Q: The target is the general stress protein FMN-binding split barrel domain-containing protein from Sinirhodobacter populi.

Target sequence: MTTGGADLSAPFHVIRRQEDHPMNETDETLNRTLWGLVTSERTVMLSLNAADALPRPMTALIEPGTDEKVNPVAWFYAGQNDPLVTELRQSGAANAPAFFTFTSRDHHLFATVRGAIAVSDDAAIRKRFSTPEAMSWFPDPQEPPVLLRFDPADAEIWNADFSFVDGVKLLLGAKAEDTLAAKVAKIAY

Starting nanobody, numbered sequentially: QVQLVESGGGLVQAGDSLTLSCAASGRTIRTYVMGWFRQHPGKEREFVASILPGGSMTYYADSVKGRFTISRDDVKNMVYLQMNSLKPEDTAVYYCAASRFVKDKSNPEDYDYWGQGTQVTVSS

Predicted starting complex, target first:
Amino acid sequence: MTTGGADLSAPFHVIRRQEDHPMNETDETLNRTLWGLVTSERTVMLSLNAADALPRPMTALIEPGTDEKVNPVAWFYAGQNDPLVTELRQSGAANAPAFFTFTSRDHHLFATVRGAIAVSDDAAIRKRFSTPEAMSWFPDPQEPPVLLRFDPADAEIWNADFSFVDGVKLLLGAKAEDTLAAKVAKIAY
Amino acid sequence: QVQLVESGGGLVQAGDSLTLSCAASGRTIRTYVMGWFRQHPGKEREFVASILPGGSMTYYADSVKGRFTISRDDVKNMVYLQMNSLKPEDTAVYYCAASRFVKDKSNPEDYDYWGQGTQVTVSS
Repeated sequence: MTTGGADLSAPFHVIRRQEDHPMNETDETLNRTLWGLVTSERTVMLSLNAADALPRPMTALIEPGTDEKVNPVAWFYAGQNDPLVTELRQSGAANAPAFFTFTSRDHHLFATVRGAIAVSDDAAIRKRFSTPEAMSWFPDPQEPPVLLRFDPADAEIWNADFSFVDGVKLLLGAKAEDTLAAKVAKIAY
Repeated sequence: QVQLVESGGGLVQAGDSLTLSCAASGRTIRTYVMGWFRQHPGKEREFVASILPGGSMTYYADSVKGRFTISRDDVKNMVYLQMNSLKPEDTAVYYCAASRFVKDKSNPEDYDYWGQGTQVTVSS
């Protein structure tokens, strides 16, 4: 559960929406924007939910098609000795709780996406994402990368429309909540 | 909230085939690990089969491997268990189960949602 109430740290506010309410048009727009940007910009910080895990940069691979997929799936390649792979290969495991964070290149959109991650043997996906660019990270043909499937469960998305006028107001002591035109969405997948 | 309803159970002879269906509602099962469990009279529920999102990863209990096939249709929001070469030992109540997170695919406590079950009886 995220902390409710206003946070004095600019430029972000956590705004609670009603938990049983359908996703509104603003949430839909932010969700569509998030996945479009993940598709085009590709880099996320991915981690297992384990207490001693550290997020690491990973290239998110999204199937070609519309950038606005209704049920997004993110794919990752990892090395055979990657701690994510080691954890997922434990006896009996089907998947593990995981998350990734994303910061857009223009620094106007931020997100945390929580979900489940699993090793995948999907041959069609592996064929689709075996581009020269992706494979350049794994040059040893004797150690092919492991394909990982990430299925989102929920997300929080911040769109920070910080302007020069807002910056001047903060410098003069205005409350961040009253000044910033930030949009926050909570998405359930 | 996911609701699960199994169907397709019944009385069959040893060697017969039977297909169980699990209809899901309330939410798409696309991102869920789906499983089948069964419970023999007086015993604990035991793992039968599971299938991960996307459908490429499937797992089976040793006692049913080669005879049973789990599949999913995320468009219809359905999961199936094709049971071939049925034996009297397969007599049980079969349950469909679902969760987004399953650390141990054979542990019933890892599954959040359950159907009410469907009886399969295999006579010799």

A: All structures and binding effects here are computed, not measured, and may be mistaken.

Q: What does the first trial, T31S in the nanobody's CDR1, do?

A: The modelled interface improves. Threonine only packs against target D151, whereas serine also hydrogen-bonds to it, perhaps because losing the methyl group frees the hydroxyl to turn toward the carboxylate. Binder K103 also gains a backbone hydrogen bond with target A94. S31 enters the parent sequence, the best design so far and the base for the next trial.

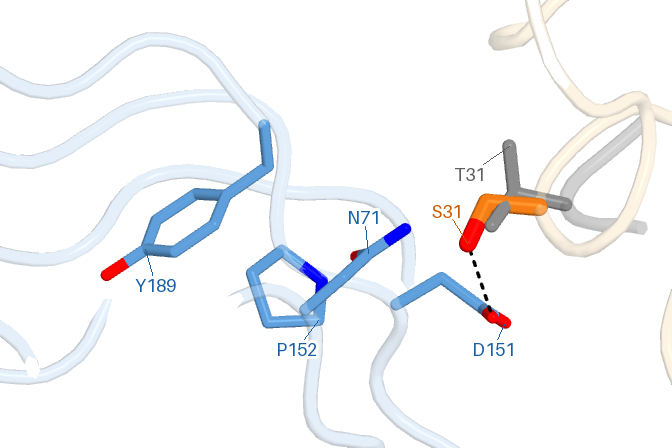
T31S near target N71, D151, P152 and Y189, with the old side chain gray, the new one orange and target residues blue. Dashes in these pictures mark polar contacts in a single prediction; the discussion ignores those that don't recur across predictions.

Q: What about K105Y, in CDR3?

A: It is predicted to be strongly deleterious. The lysine makes a backbone hydrogen bond with target G92 and rests against A94, while the tyrosine holds no lasting contact. Binder V102 also loses its grip on target A94, and binder K103 its backbone bond with target A93, suggesting that the whole segment shifts. K105 stays.

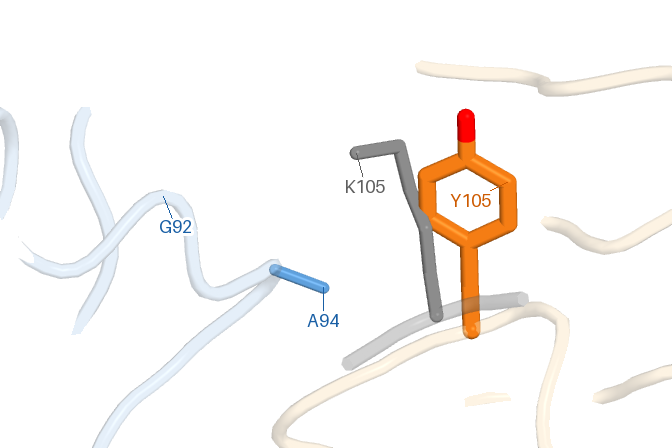
K105Y with target G92 and A94.

Q: And K103L, in the same loop?

A: By the model, this design is far less likely to bind. Leucine packs against target P97, but the lysine's backbone bonds with target A93 and A94 are gone. The hydrophobic side chain may reach P97 at the cost of pulling the backbone out of register. The parent sequence is unchanged.

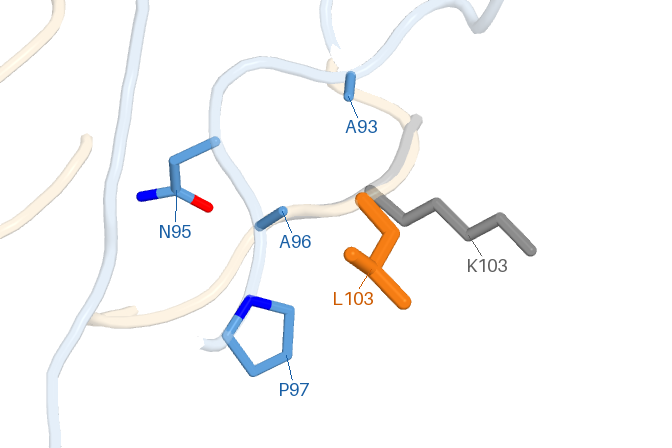
K103L with target A93, N95, A96 and P97.

Q: Back in CDR1, how does S31R fare?

A: The substitution is predicted to be beneficial and is carried forward. Serine engages only target D151. Arginine forms a salt bridge with it, hydrogen-bonds to target N71 and the backbone of N71 and P72, and packs against N71, D151 and P152. Its length and positive charge seem suited to bridging the acidic strand residue and the nearby loop, although binder K103 gives up its backbone bonds with target A93 and A94.

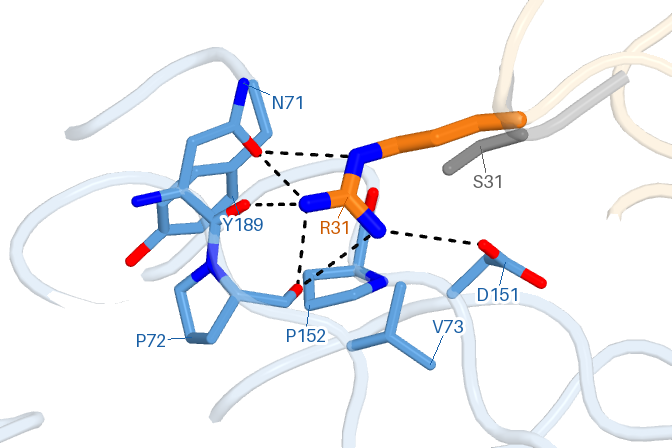
S31R with target N71, P72, V73, D151, P152 and Y189.

Q: What happens with K103A in CDR3?

A: The predicted effect is neutral. In this parent sequence the lysine only grazes target G92, A93 and A94, and alanine brushes the same stretch plus N95. The long, charged side chain appears to contribute little here. K103 is retained.

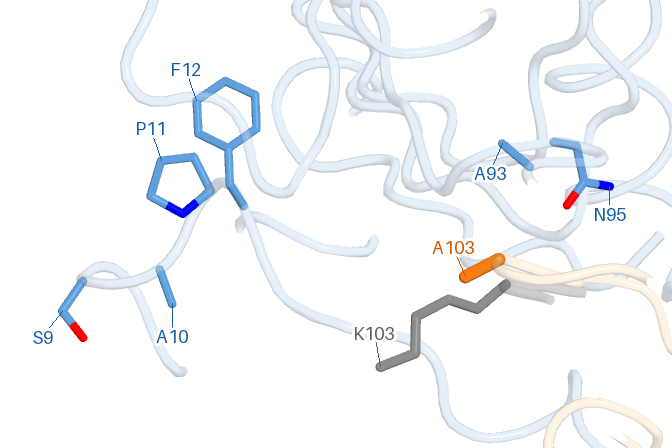
K103A with target S9 to F12, A93 and N95.

Q: And G26N, at the start of CDR1?

A: The modelled interface is essentially unchanged. Neither glycine nor asparagine keeps in contact with the target, so the added amide has no partner there. G26 remains.

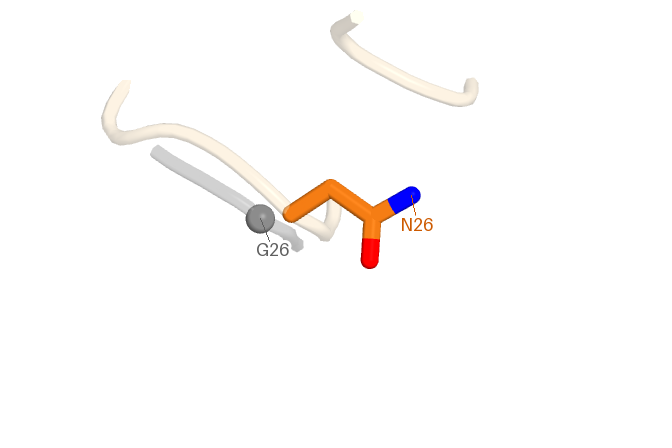
G26N, with no target residue close enough to draw.

Q: What comes of pairing P53L and S56G in CDR2?

A: The modelled interface deteriorates sharply, and the pair is dropped. In the parent sequence, P53 lies against target R149 and D151, while S56 hydrogen-bonds to target D121 and packs on D121 and D122. The variant cannot be placed on the target with confidence. Losing proline's rigidity or serine's hydroxyl could be responsible, but this trial cannot separate them.

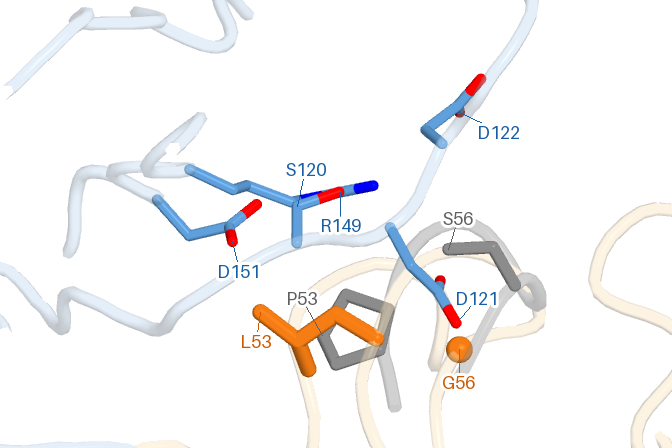
P53L and S56G with target S120, D121, D122, R149 and D151.

Q: How does D110L, later in CDR3, turn out?

A: The nanobody is much less likely to bind, by the model, so D110 stays. The aspartate has no persistent target contact, yet with leucine no reliable binding position emerges. Contacts do not explain this; the aspartate might help maintain the shape of CDR3.

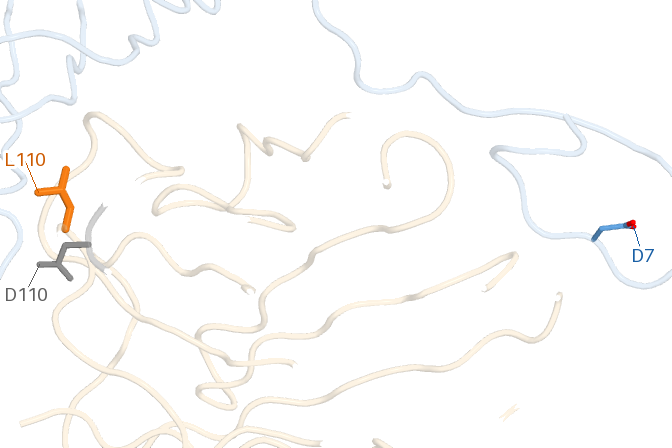
D110L with target D7.

Q: What does R100I do in CDR3?

A: It is predicted to be deleterious. Isoleucine preserves the backbone hydrogen bond to target N95, but loses the arginine's hydrogen bonds to the backbone of target P152 and Y189. A short hydrocarbon side chain cannot donate those bonds, which probably accounts for the decline. R100 is kept.

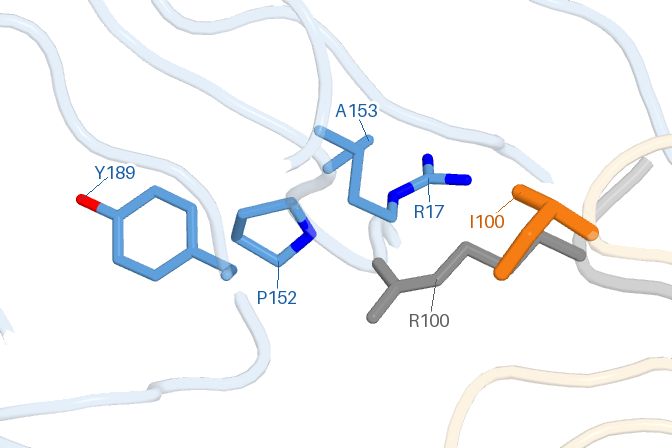
R100I with target R17, P152, A153 and Y189.

Q: And P53L in CDR2 together with V102P in CDR3?

A: The prediction is strongly deleterious, and neither is adopted. The parent's P53 meets target R149 and D151, and its V102 packs on target A94 and bonds through its backbone to A94 and N95. The variant has no dependable placement. Proline lacks a backbone NH, which could disrupt that pairing, but P53L appears in both unfavorable pairs and may be enough alone.

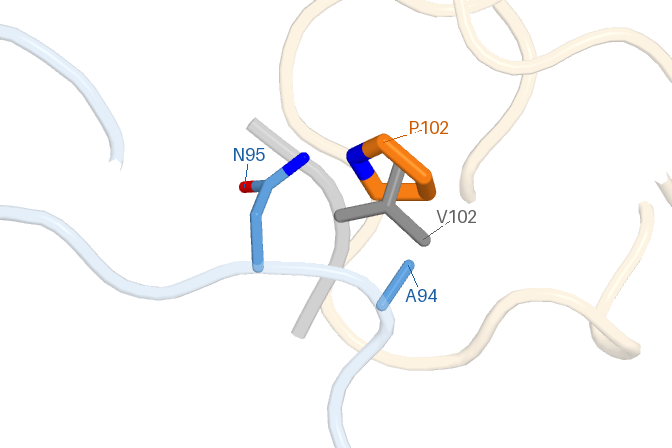
V102P with target A94 and N95.

Q: What is the effect of K103Y in CDR3?

A: The modelled interface deteriorates greatly, leaving the parent sequence as it is. Where lysine only skims target G92 to A94, tyrosine settles against target P97, as leucine does. Since alanine is tolerated, the trouble is plausibly a bulky hydrophobic group drawing the loop toward P97, rather than the loss of charge.

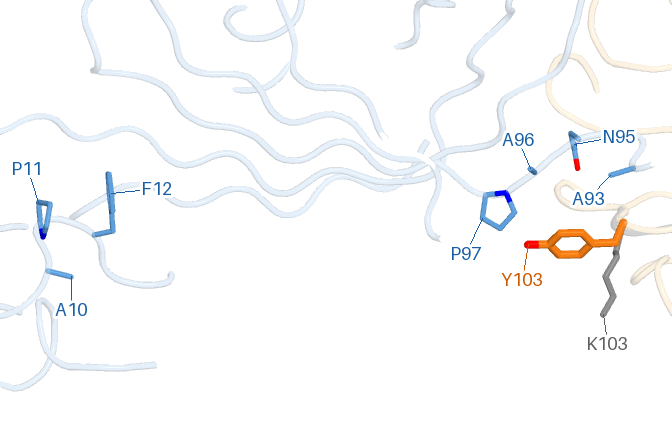
K103Y with target A10 to F12, A93 and N95 to P97.

Q: What about V33N in CDR1?

A: By the model, binding becomes far less likely, and V33 stays. Valine just brushes target N95, and asparagine touches A94 and N95 only lightly. Such faint contacts do not account for so large a change.

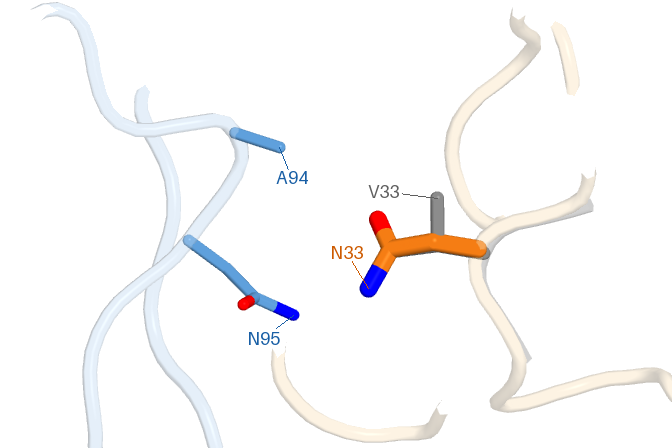
V33N with target A94 and N95.

Q: And V33S at the same position?

A: This too is predicted to be highly deleterious and is set aside. Valine's light touch on target N95 gives way to a complex with no trustworthy arrangement. With both polar replacements faring badly, valine may serve as a hydrophobic support for the nanobody's binding loops.

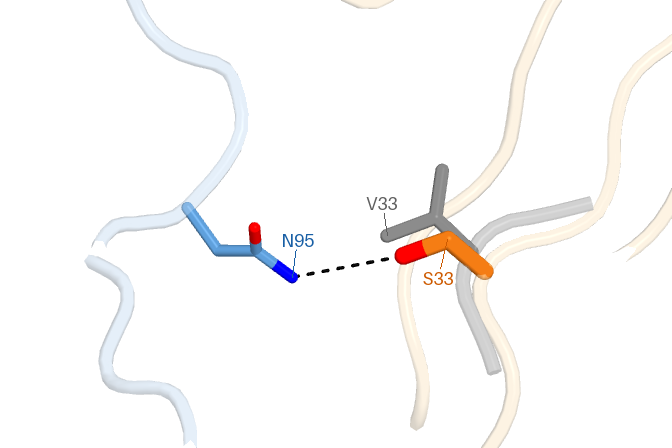
V33S with target N95.

Q: How does D112E, near the end of CDR3, compare?

A: It is predicted to be neutral. The substitution lengthens the side chain while preserving its charge, and neither residue steadily engages the target. The parent sequence keeps D112.

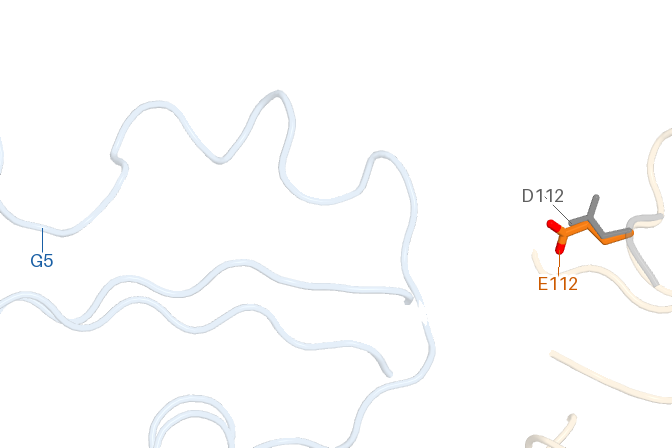
D112E with target G5.

Q: What happens when D104N and K105Y are combined in CDR3?

A: The modelled interface improves, and both join the parent sequence. D104 has no lasting target contact, and K105 by now only grazes target G92 and A94. After the change, N104 packs on target G92, while Y105 makes a backbone hydrogen bond with G92 and lies against G92, A93 and A94. A backbone bond with target A94 also passes from binder V102 to K103.

The small residues of this target loop may offer an open surface for the aromatic ring. Yet K105Y alone is strongly deleterious in the earlier prediction, so context seems to matter. Both N104 and R31 are new since that trial, and neither substitution in this pair can take sole credit.

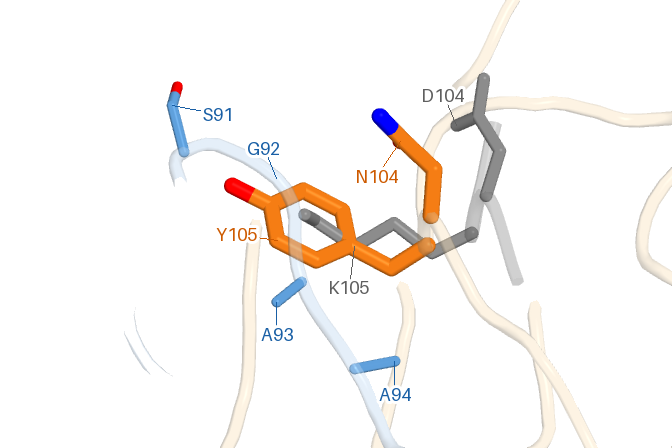
D104N and K105Y with target S91, G92, A93 and A94.

Q: What about R31T in CDR1 with S99A in CDR3?

A: Together they make the design much less likely to bind, by the model, and are discarded. R31 ties together target N71, P72, D151 and P152, whereas S99 has no stable target contact. The variant's position on the target is uncertain. Losing the arginine's bonds is a plausible cost, but the starting nanobody forms a modelled interface with T31, so S99A or the altered CDR3 may also matter.

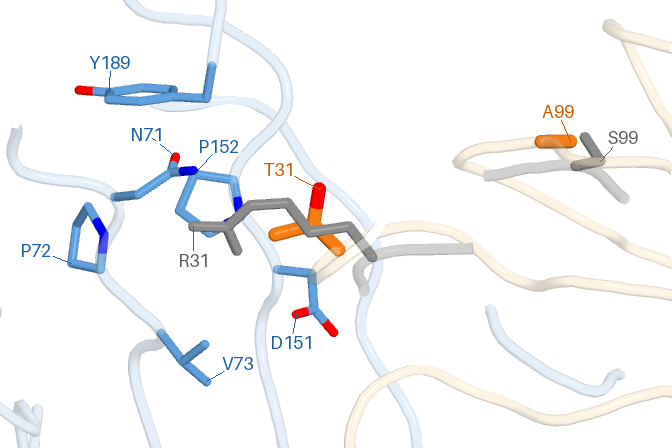
R31T and S99A with target N71, P72, V73, D151, P152 and Y189.

Q: And S56H in CDR2 with V102L in CDR3?

A: The modelled interface deteriorates severely, so the parent sequence stands. S56 hydrogen-bonds to target D121 and rests on D121 and D122, while V102 packs on target A94 and bonds through its backbone to N95. With the replacements, no convincing binding arrangement is found. Both are larger and might crowd these close contacts, though their effects cannot be told apart.

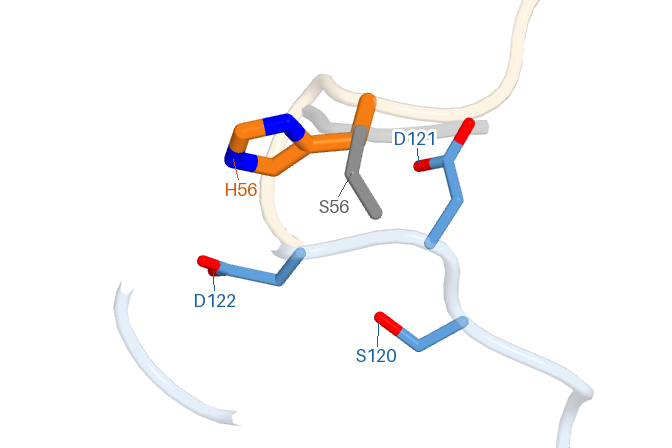
S56H with target S120, D121 and D122.

Q: Which design is best overall?

A: The one carrying T31R, D104N and K105Y relative to the start. By the model it is far more likely to bind than the starting nanobody, and its interface is predicted with confidence.

Final sequence: QVQLVESGGGLVQAGDSLTLSCAASGRTIRRYVMGWFRQHPGKEREFVASILPGGSMTYYADSVKGRFTISRDDVKNMVYLQMNSLKPEDTAVYYCAASRFVKNYSNPEDYDYWGQGTQVTVSS

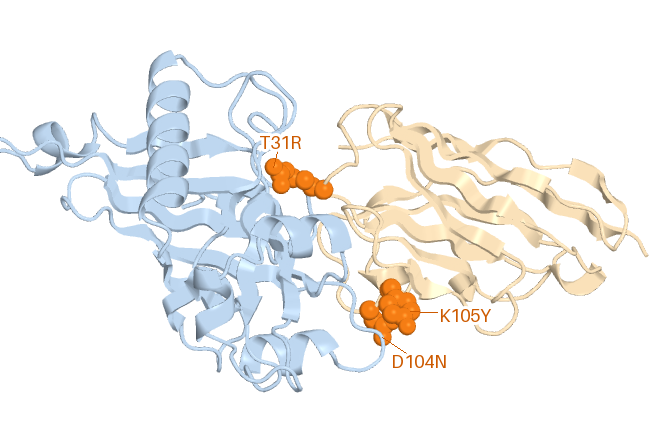
The final complex, with the target pale blue, the binder pale orange and the side chains that differ from the start as orange spheres.

Q: What does this target want from a binder?

A: The predictions favor long, positively charged hydrogen-bond donors at two binder positions: R31, reaching target D151 and the N71 to P72 loop, and R100, reaching the backbone of target Y189. They also favor a CDR3 backbone that pairs with the target's G92 to N95 loop through binder V102, K103 and Y105, with N104 and Y105 supported only as a pair.

In CDR2, the preferred design keeps P53 against target R149 and a small hydroxyl side chain at 56 for target D121, though neither is varied alone. Other modelled contacts, never varied, come from binder R30 at target N71, binder L52 at target A94, binder M57 at target S120 and D121, and the aromatic binder F101 at target P97, G115 and A116.

The predictions argue against bulky hydrophobic residues at binder position 103, polar replacements for V33, and hydrophobic replacements for R100 or D110. Binder V33 and D110 hardly meet the target, so a lack of contacts does not make a position safe to change.